A nanobody against a Pyrococcus furiosus methyltransferase

The target was methylated-DNA--protein-cysteine methyltransferase from Pyrococcus furiosus.

Target sequence: MILEVRKFQVKNKAVYIGTLSEDKIFGIIFSIDEPEVIRHRIPTLINFLEKRLNKKLEIKEGNSGFSDVVFKTLIGKISNEEAAEFIEVSYLTKFERKLYIYLVENVKRGEVITYGELAKILNTSSRAVGAAVKRNPYPIIVPCHRVIGRKNPYLYTPKPEYKKFLLEVEGWTS

Starting nanobody, numbered sequentially rather than by an antibody scheme: EVQLVESGGGVVQPGGSLRLSCAASGFTLSDYGMYWYRQAAGIERELIAAILSSGVLHYVDSVKGRFTISRDNSENTMYLQMNSLRAEDTGLYYCARLKESDDDDDDDSGTIDSWGQGTLVTVSS

All structures and binding effects described here were computed, and none were measured.

The first step mutated binder Ser109, in CDR3, to Asp, and the predicted effect was detrimental. Serine had only grazed target Ser126, whereas aspartate rested against it and formed a hydrogen bond. Contacts also appeared with target Arg150 and Tyr156. These gains did not explain the decline, and the starting design remained the current lead.

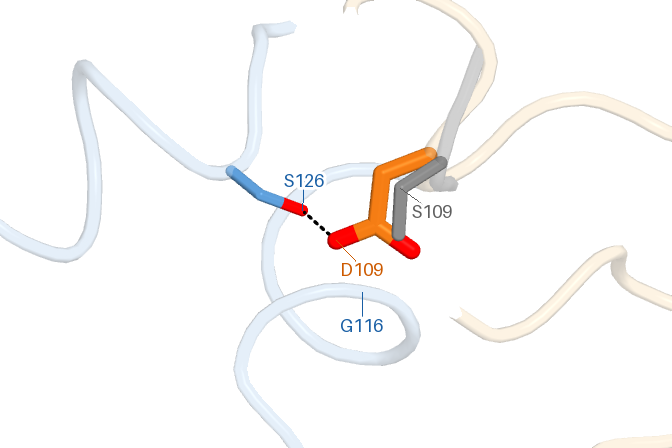
Binder Ser109 to Asp near target Gly116 and Ser126, with the old side chain gray, the new one orange and target residues blue. Here and below, any dashes link polar atoms that lie close in one sampled model; only those that persist from model to model count as bonds in the text.

Changing binder His58, in CDR2, to Ile brought a steep decline in predicted binding. Histidine had hydrogen-bonded to target Tyr102 and lain against both Tyr102 and Ile121. The variant could not be placed reliably on the target. Isoleucine offers neither a flat ring nor side-chain hydrogen bonding, and either loss may have mattered.

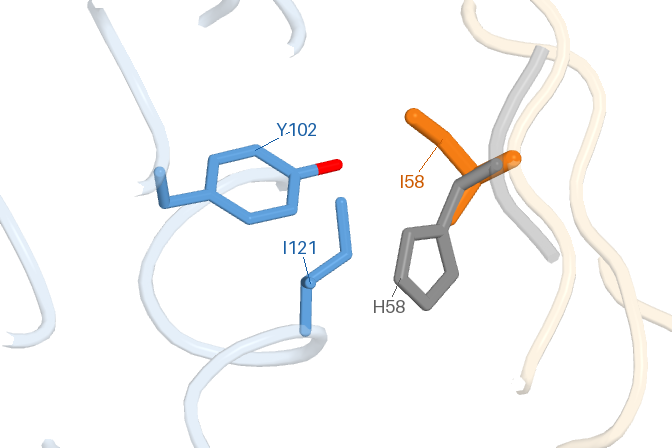
Binder His58 to Ile, with target Tyr102 and Ile121.

With binder Glu100, in CDR3, mutated to Asp, the modelled hold on the target was about the same. The shorter acid replaced a packing contact with a salt bridge to target Arg150, and binder Asp103 gained hydrogen bonds to the target backbone at Tyr115 and Gly116. The added polar contacts brought no clear advantage, and Glu100 stayed.

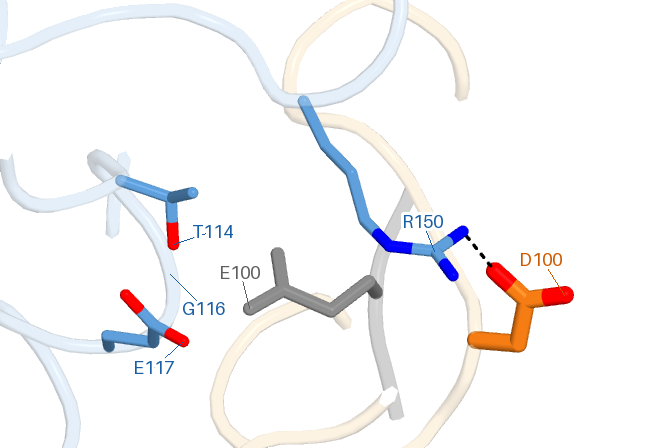
Binder Glu100 to Asp, with target Thr114, Gly116, Glu117 and Arg150.

Binder Leu52 to Ile, in CDR2, was predicted to be strongly detrimental. Leucine had nestled against target Ile113, Glu117 and Ile121, but its isomer gave no dependable binding geometry. Isoleucine branches closer to the backbone, so the site probably discriminated by shape as well as hydrophobicity.

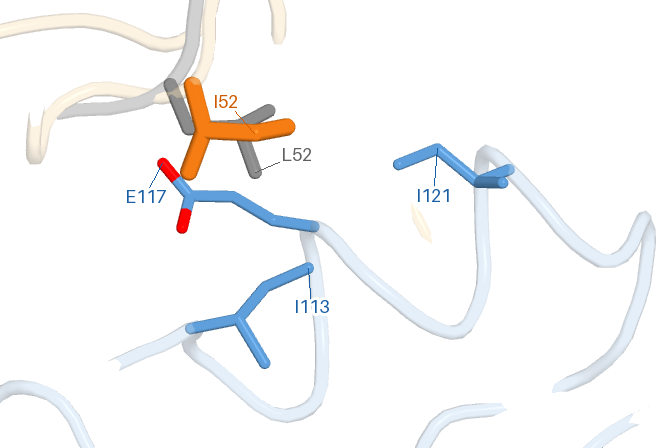
Binder Leu52 to Ile, with target Ile113, Glu117 and Ile121.

The next step changed binder Gly33, in CDR1, to Asn, and computed binding fell sharply. Glycine had lightly brushed target Glu117, and with asparagine the nanobody's placement became uncertain. There may have been little room for a side chain, or the loop may have needed glycine's backbone freedom.

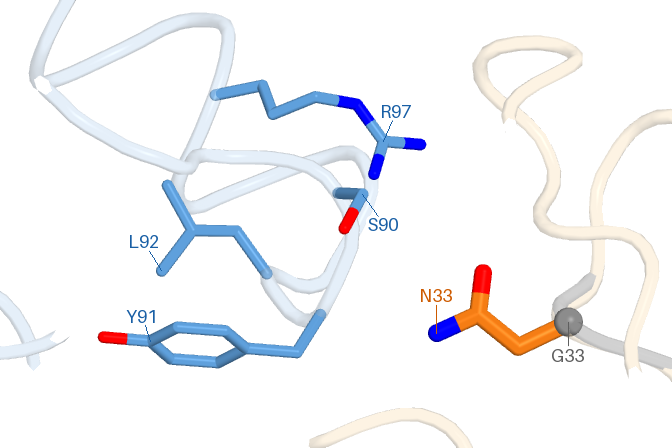
Binder Gly33 to Asn, with the old binder laid onto the new pose and target Ser90, Tyr91, Leu92 and Arg97 drawn.

In the variant with binder Ile112 mutated to His, in CDR3, the predicted hold was stronger. Isoleucine had leaned on target Lys120, while histidine made no consistent contact with the target. The backbone of binder Ser101 gained a hydrogen bond to target Ser126, although other CDR3 residues lost contacts with target Glu117, Arg150 and Lys151. The benefit was presumably indirect, perhaps through the loop's shape. This variant became the current lead.

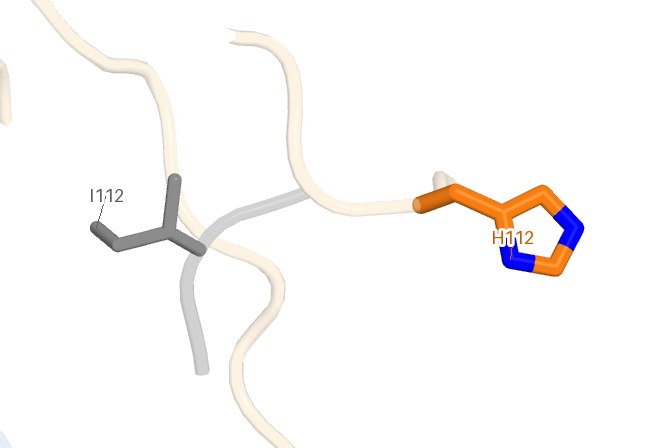
Binder Ile112 to His, with the old binder laid onto the new pose and no target residue close enough to draw.

Binder Val56 to Ile, in CDR2, was computed to be beneficial. Valine had touched target Glu111, and isoleucine kept that contact while also reaching target Val107. Binder Asp104 additionally met target Arg127. The extra carbon plausibly covered more nonpolar surface on the target loop, and Ile56 was carried forward.

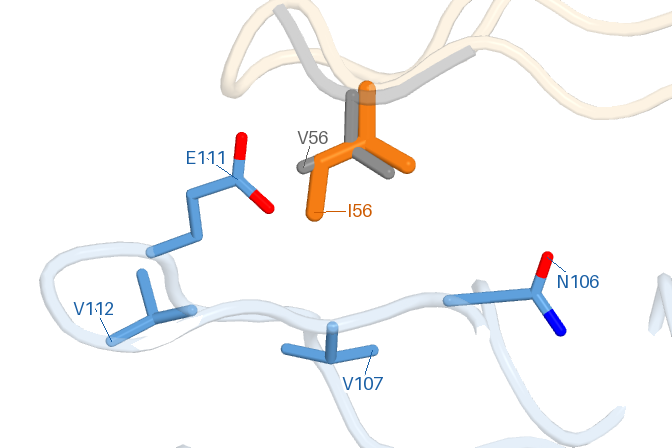
Binder Val56 to Ile, with target Asn106, Val107, Glu111 and Val112.

When binder Ile56 was changed to His, predicted binding declined. Histidine hydrogen-bonded to target Tyr102 and the backbone of Asn106, but gave up the fit against Val107 and Glu111. Binder Asp104 also lost a salt bridge to target Arg127. Polar groups must shed water to pair up, and the new bonds apparently did not repay what was lost.

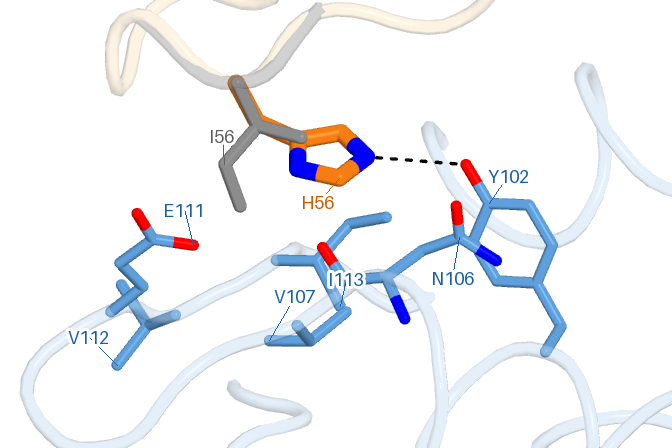
Binder Ile56 to His, with target Tyr102, Asn106, Val107 and Glu111.

With binder Ser53, in CDR2, mutated to Tyr, the computed hold was essentially unchanged. The backbone hydrogen bond to target Glu117 survived, while serine's side-chain bond to it gave way to tyrosine's contact with target Arg150. Gains and losses here and elsewhere seemed to cancel, and serine was retained.

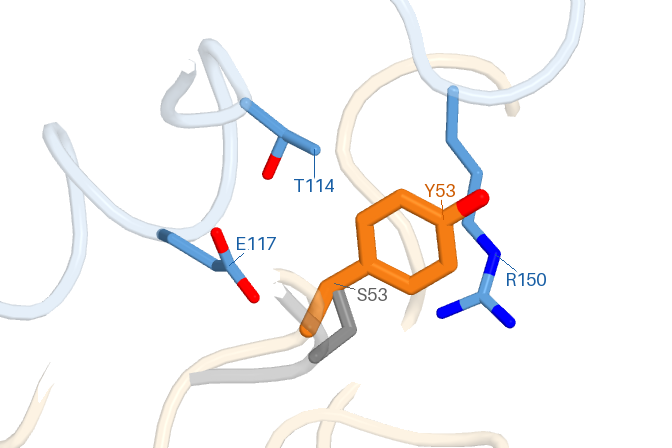
Binder Ser53 to Tyr, with target Thr114, Glu117 and Arg150.

The prediction for binder Gly33 to Tyr was severely detrimental. As with asparagine, no trustworthy arrangement of the complex emerged. That two quite different side chains fared alike supported the inference that this spot beside target Glu117 needed glycine's small size or flexibility.

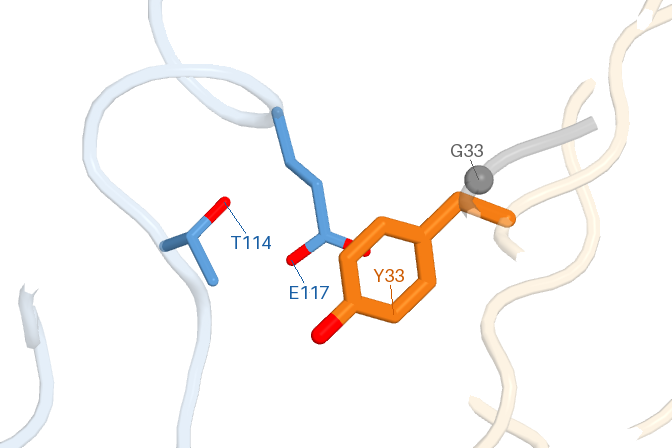
Binder Gly33 to Tyr, with target Thr114 and Glu117.

Changing binder Leu52 to Met gave a slight improvement in modelled binding. Methionine met the same target residues, Ile113, Glu117 and Ile121, and its flexible, unbranched chain may have settled among them more easily. The backbone of binder Gly33 gained a hydrogen bond to target Glu117 and binder Tyr32 reached target Arg150, while some CDR3 contacts were lost. Met52 entered the current lead.

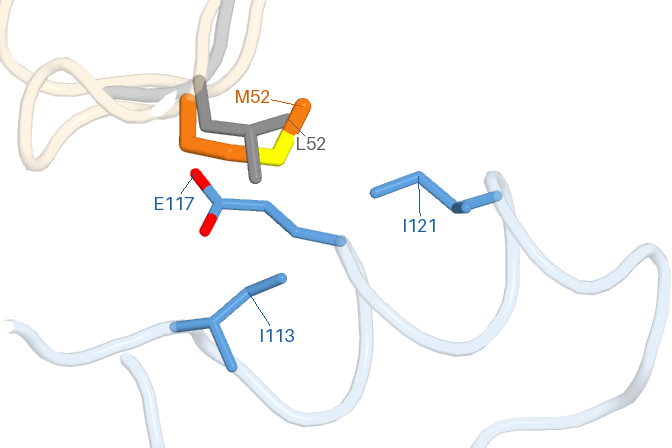
Binder Leu52 to Met, with target Ile113, Glu117 and Ile121.

When binder Ser53 to Tyr was repeated alongside Met52, the predicted hold again hardly moved. The ring now lay against target Val112, Thr114, Ile148 and Arg150, but the side-chain hydrogen bond to Glu117 was again forfeited. Broader contact appeared only to balance the losses, so Ser53 stayed.

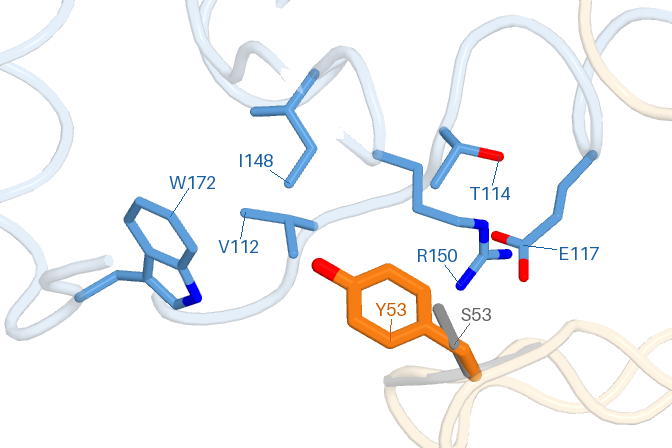
Binder Ser53 to Tyr, with target Val112, Thr114, Glu117, Ile148 and Arg150.

Binder Met52 to Pro was predicted to be detrimental. Proline still touched target Ile113 and Glu117 but fell short of Ile121, and CDR1 lost contacts with target Arg150 and Glu117. Its short, rigid ring probably filled the site less well and may have disturbed the neighbouring loop.

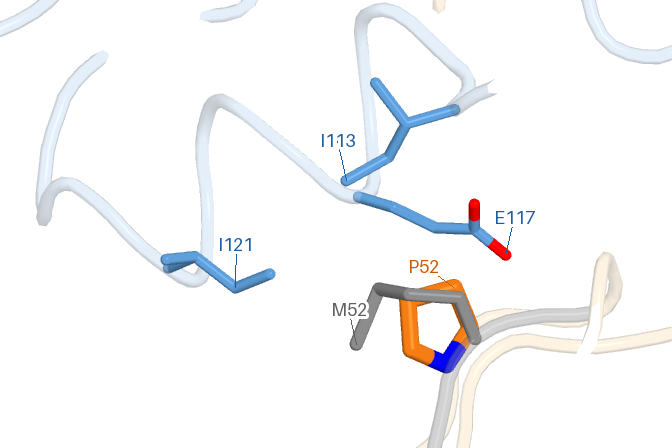
Binder Met52 to Pro, with target Ile113, Glu117 and Ile121.

A change of binder Asp107, in CDR3, to Glu made no appreciable difference to computed binding. Aspartate had no lasting partner on the target, and the longer glutamate only skimmed target Lys151. Despite a few new contacts elsewhere in CDR3, the position seemed peripheral, and the mutation was not kept.

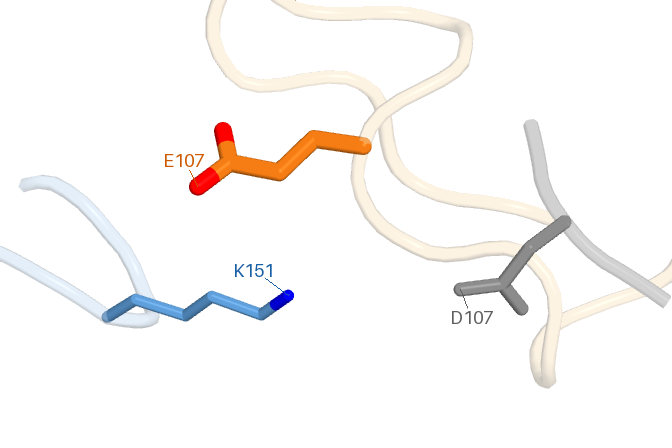
Binder Asp107 to Glu near target Lys151, with the old binder laid onto the new pose.

With binder Ile56 returned to Val, the modelled hold was weaker. Contact with target Glu111 persisted, but that with Val107 disappeared. Although other contacts shifted too, the reversal strengthened the inference that isoleucine helped by reaching Val107.

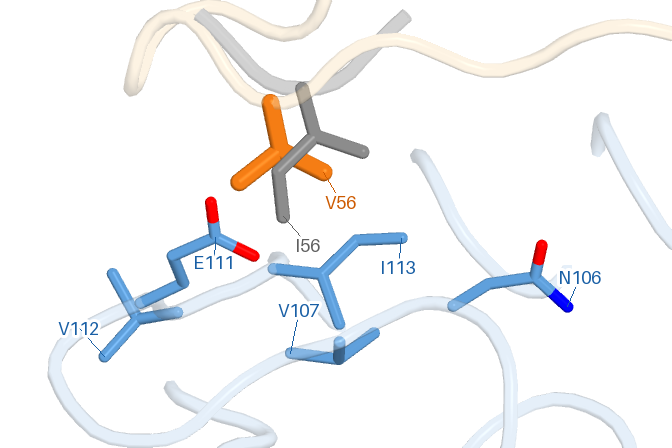
Binder Ile56 to Val, with target Asn106, Val107, Glu111 and Val112.

For binder Leu98 to Asp, in CDR3, the computed verdict was beneficial. Leucine had simply rested on target Lys120, whereas aspartate formed a salt bridge with it. Binder Glu100 also gained a salt bridge to target Arg150. These pairings apparently outweighed the cost of placing a negative charge near target Glu117, and the variant became the current lead.

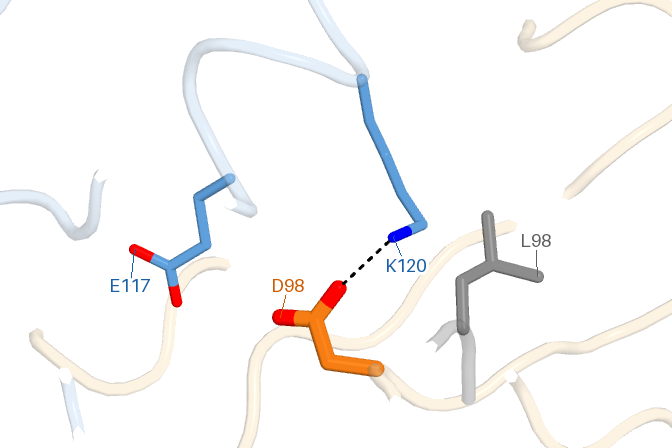
Binder Leu98 to Asp, with target Glu117 and Lys120.

Changing binder Asp98 to Tyr caused a large decline in predicted binding. Tyrosine lay against target Gly116 and Lys120 but could not supply the salt bridge, and binder Gly33 lost its backbone bond to target Glu117. Together with the leucine result, this suggested that a compact acid suited this helical surface better than uncharged bulk.

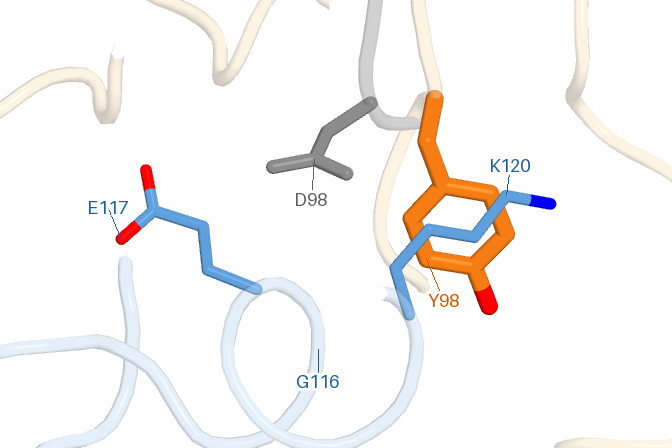
Binder Asp98 to Tyr, with target Gly116, Glu117 and Lys120.

In the variant with binder Asp113, in CDR3, mutated to Glu, the expected hold was weaker. Aspartate had formed a salt bridge with target Lys120, but glutamate found no stable partner, and binder Asp98 lost its own bridge to that lysine. Since the charge was conserved, side-chain length was the likely cause. Asp113 was retained.

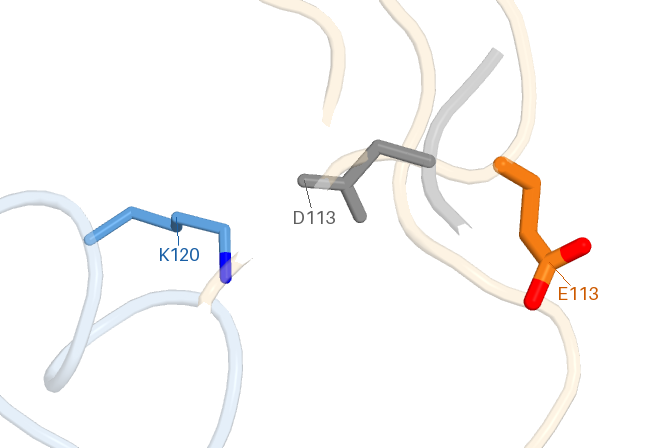
Binder Asp113 to Glu, with target Lys120.

The best design overall combined Leu52 to Met, Val56 to Ile, Leu98 to Asp and Ile112 to His. It was predicted to bind far better than the starting nanobody, and its interface was modelled with confidence.

Final sequence: EVQLVESGGGVVQPGGSLRLSCAASGFTLSDYGMYWYRQAAGIERELIAAIMSSGILHYVDSVKGRFTISRDNSENTMYLQMNSLRAEDTGLYYCARDKESDDDDDDDSGTHDSWGQGTLVTVSS

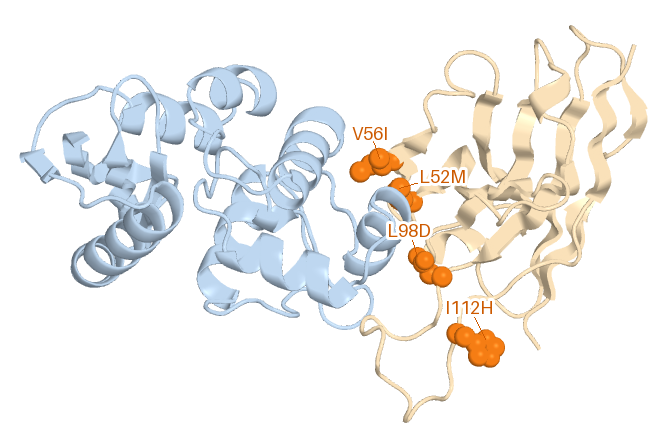
The whole final complex, with the target pale blue, the binder pale orange and side chains that differ from the start as orange spheres.

The predictions favored a binder whose CDR2 fitted the target closely. That meant methionine, or nearly as well leucine, at binder position 52 against target Ile113, Glu117 and Ile121, isoleucine at 56 reaching target Val107, and histidine at 58 bonding to target Tyr102. Binder Gly33 and Ser53 supplied hydrogen bonds to target Glu117, although position 53 also tolerated tyrosine.

In CDR3 they favored well-placed acids, with binder Asp98 and Asp113 sharing target Lys120, and binder Glu100 pairing with target Arg150 and Lys151. Histidine was preferred to isoleucine at binder position 112, without a direct contact to explain it. The binder changes to avoid, by these predictions, were asparagine or tyrosine at 33, isoleucine or proline at 52, a shorter or polar residue at 56, isoleucine at 58, uncharged bulk at 98, aspartate at 109 and a longer acid at 113.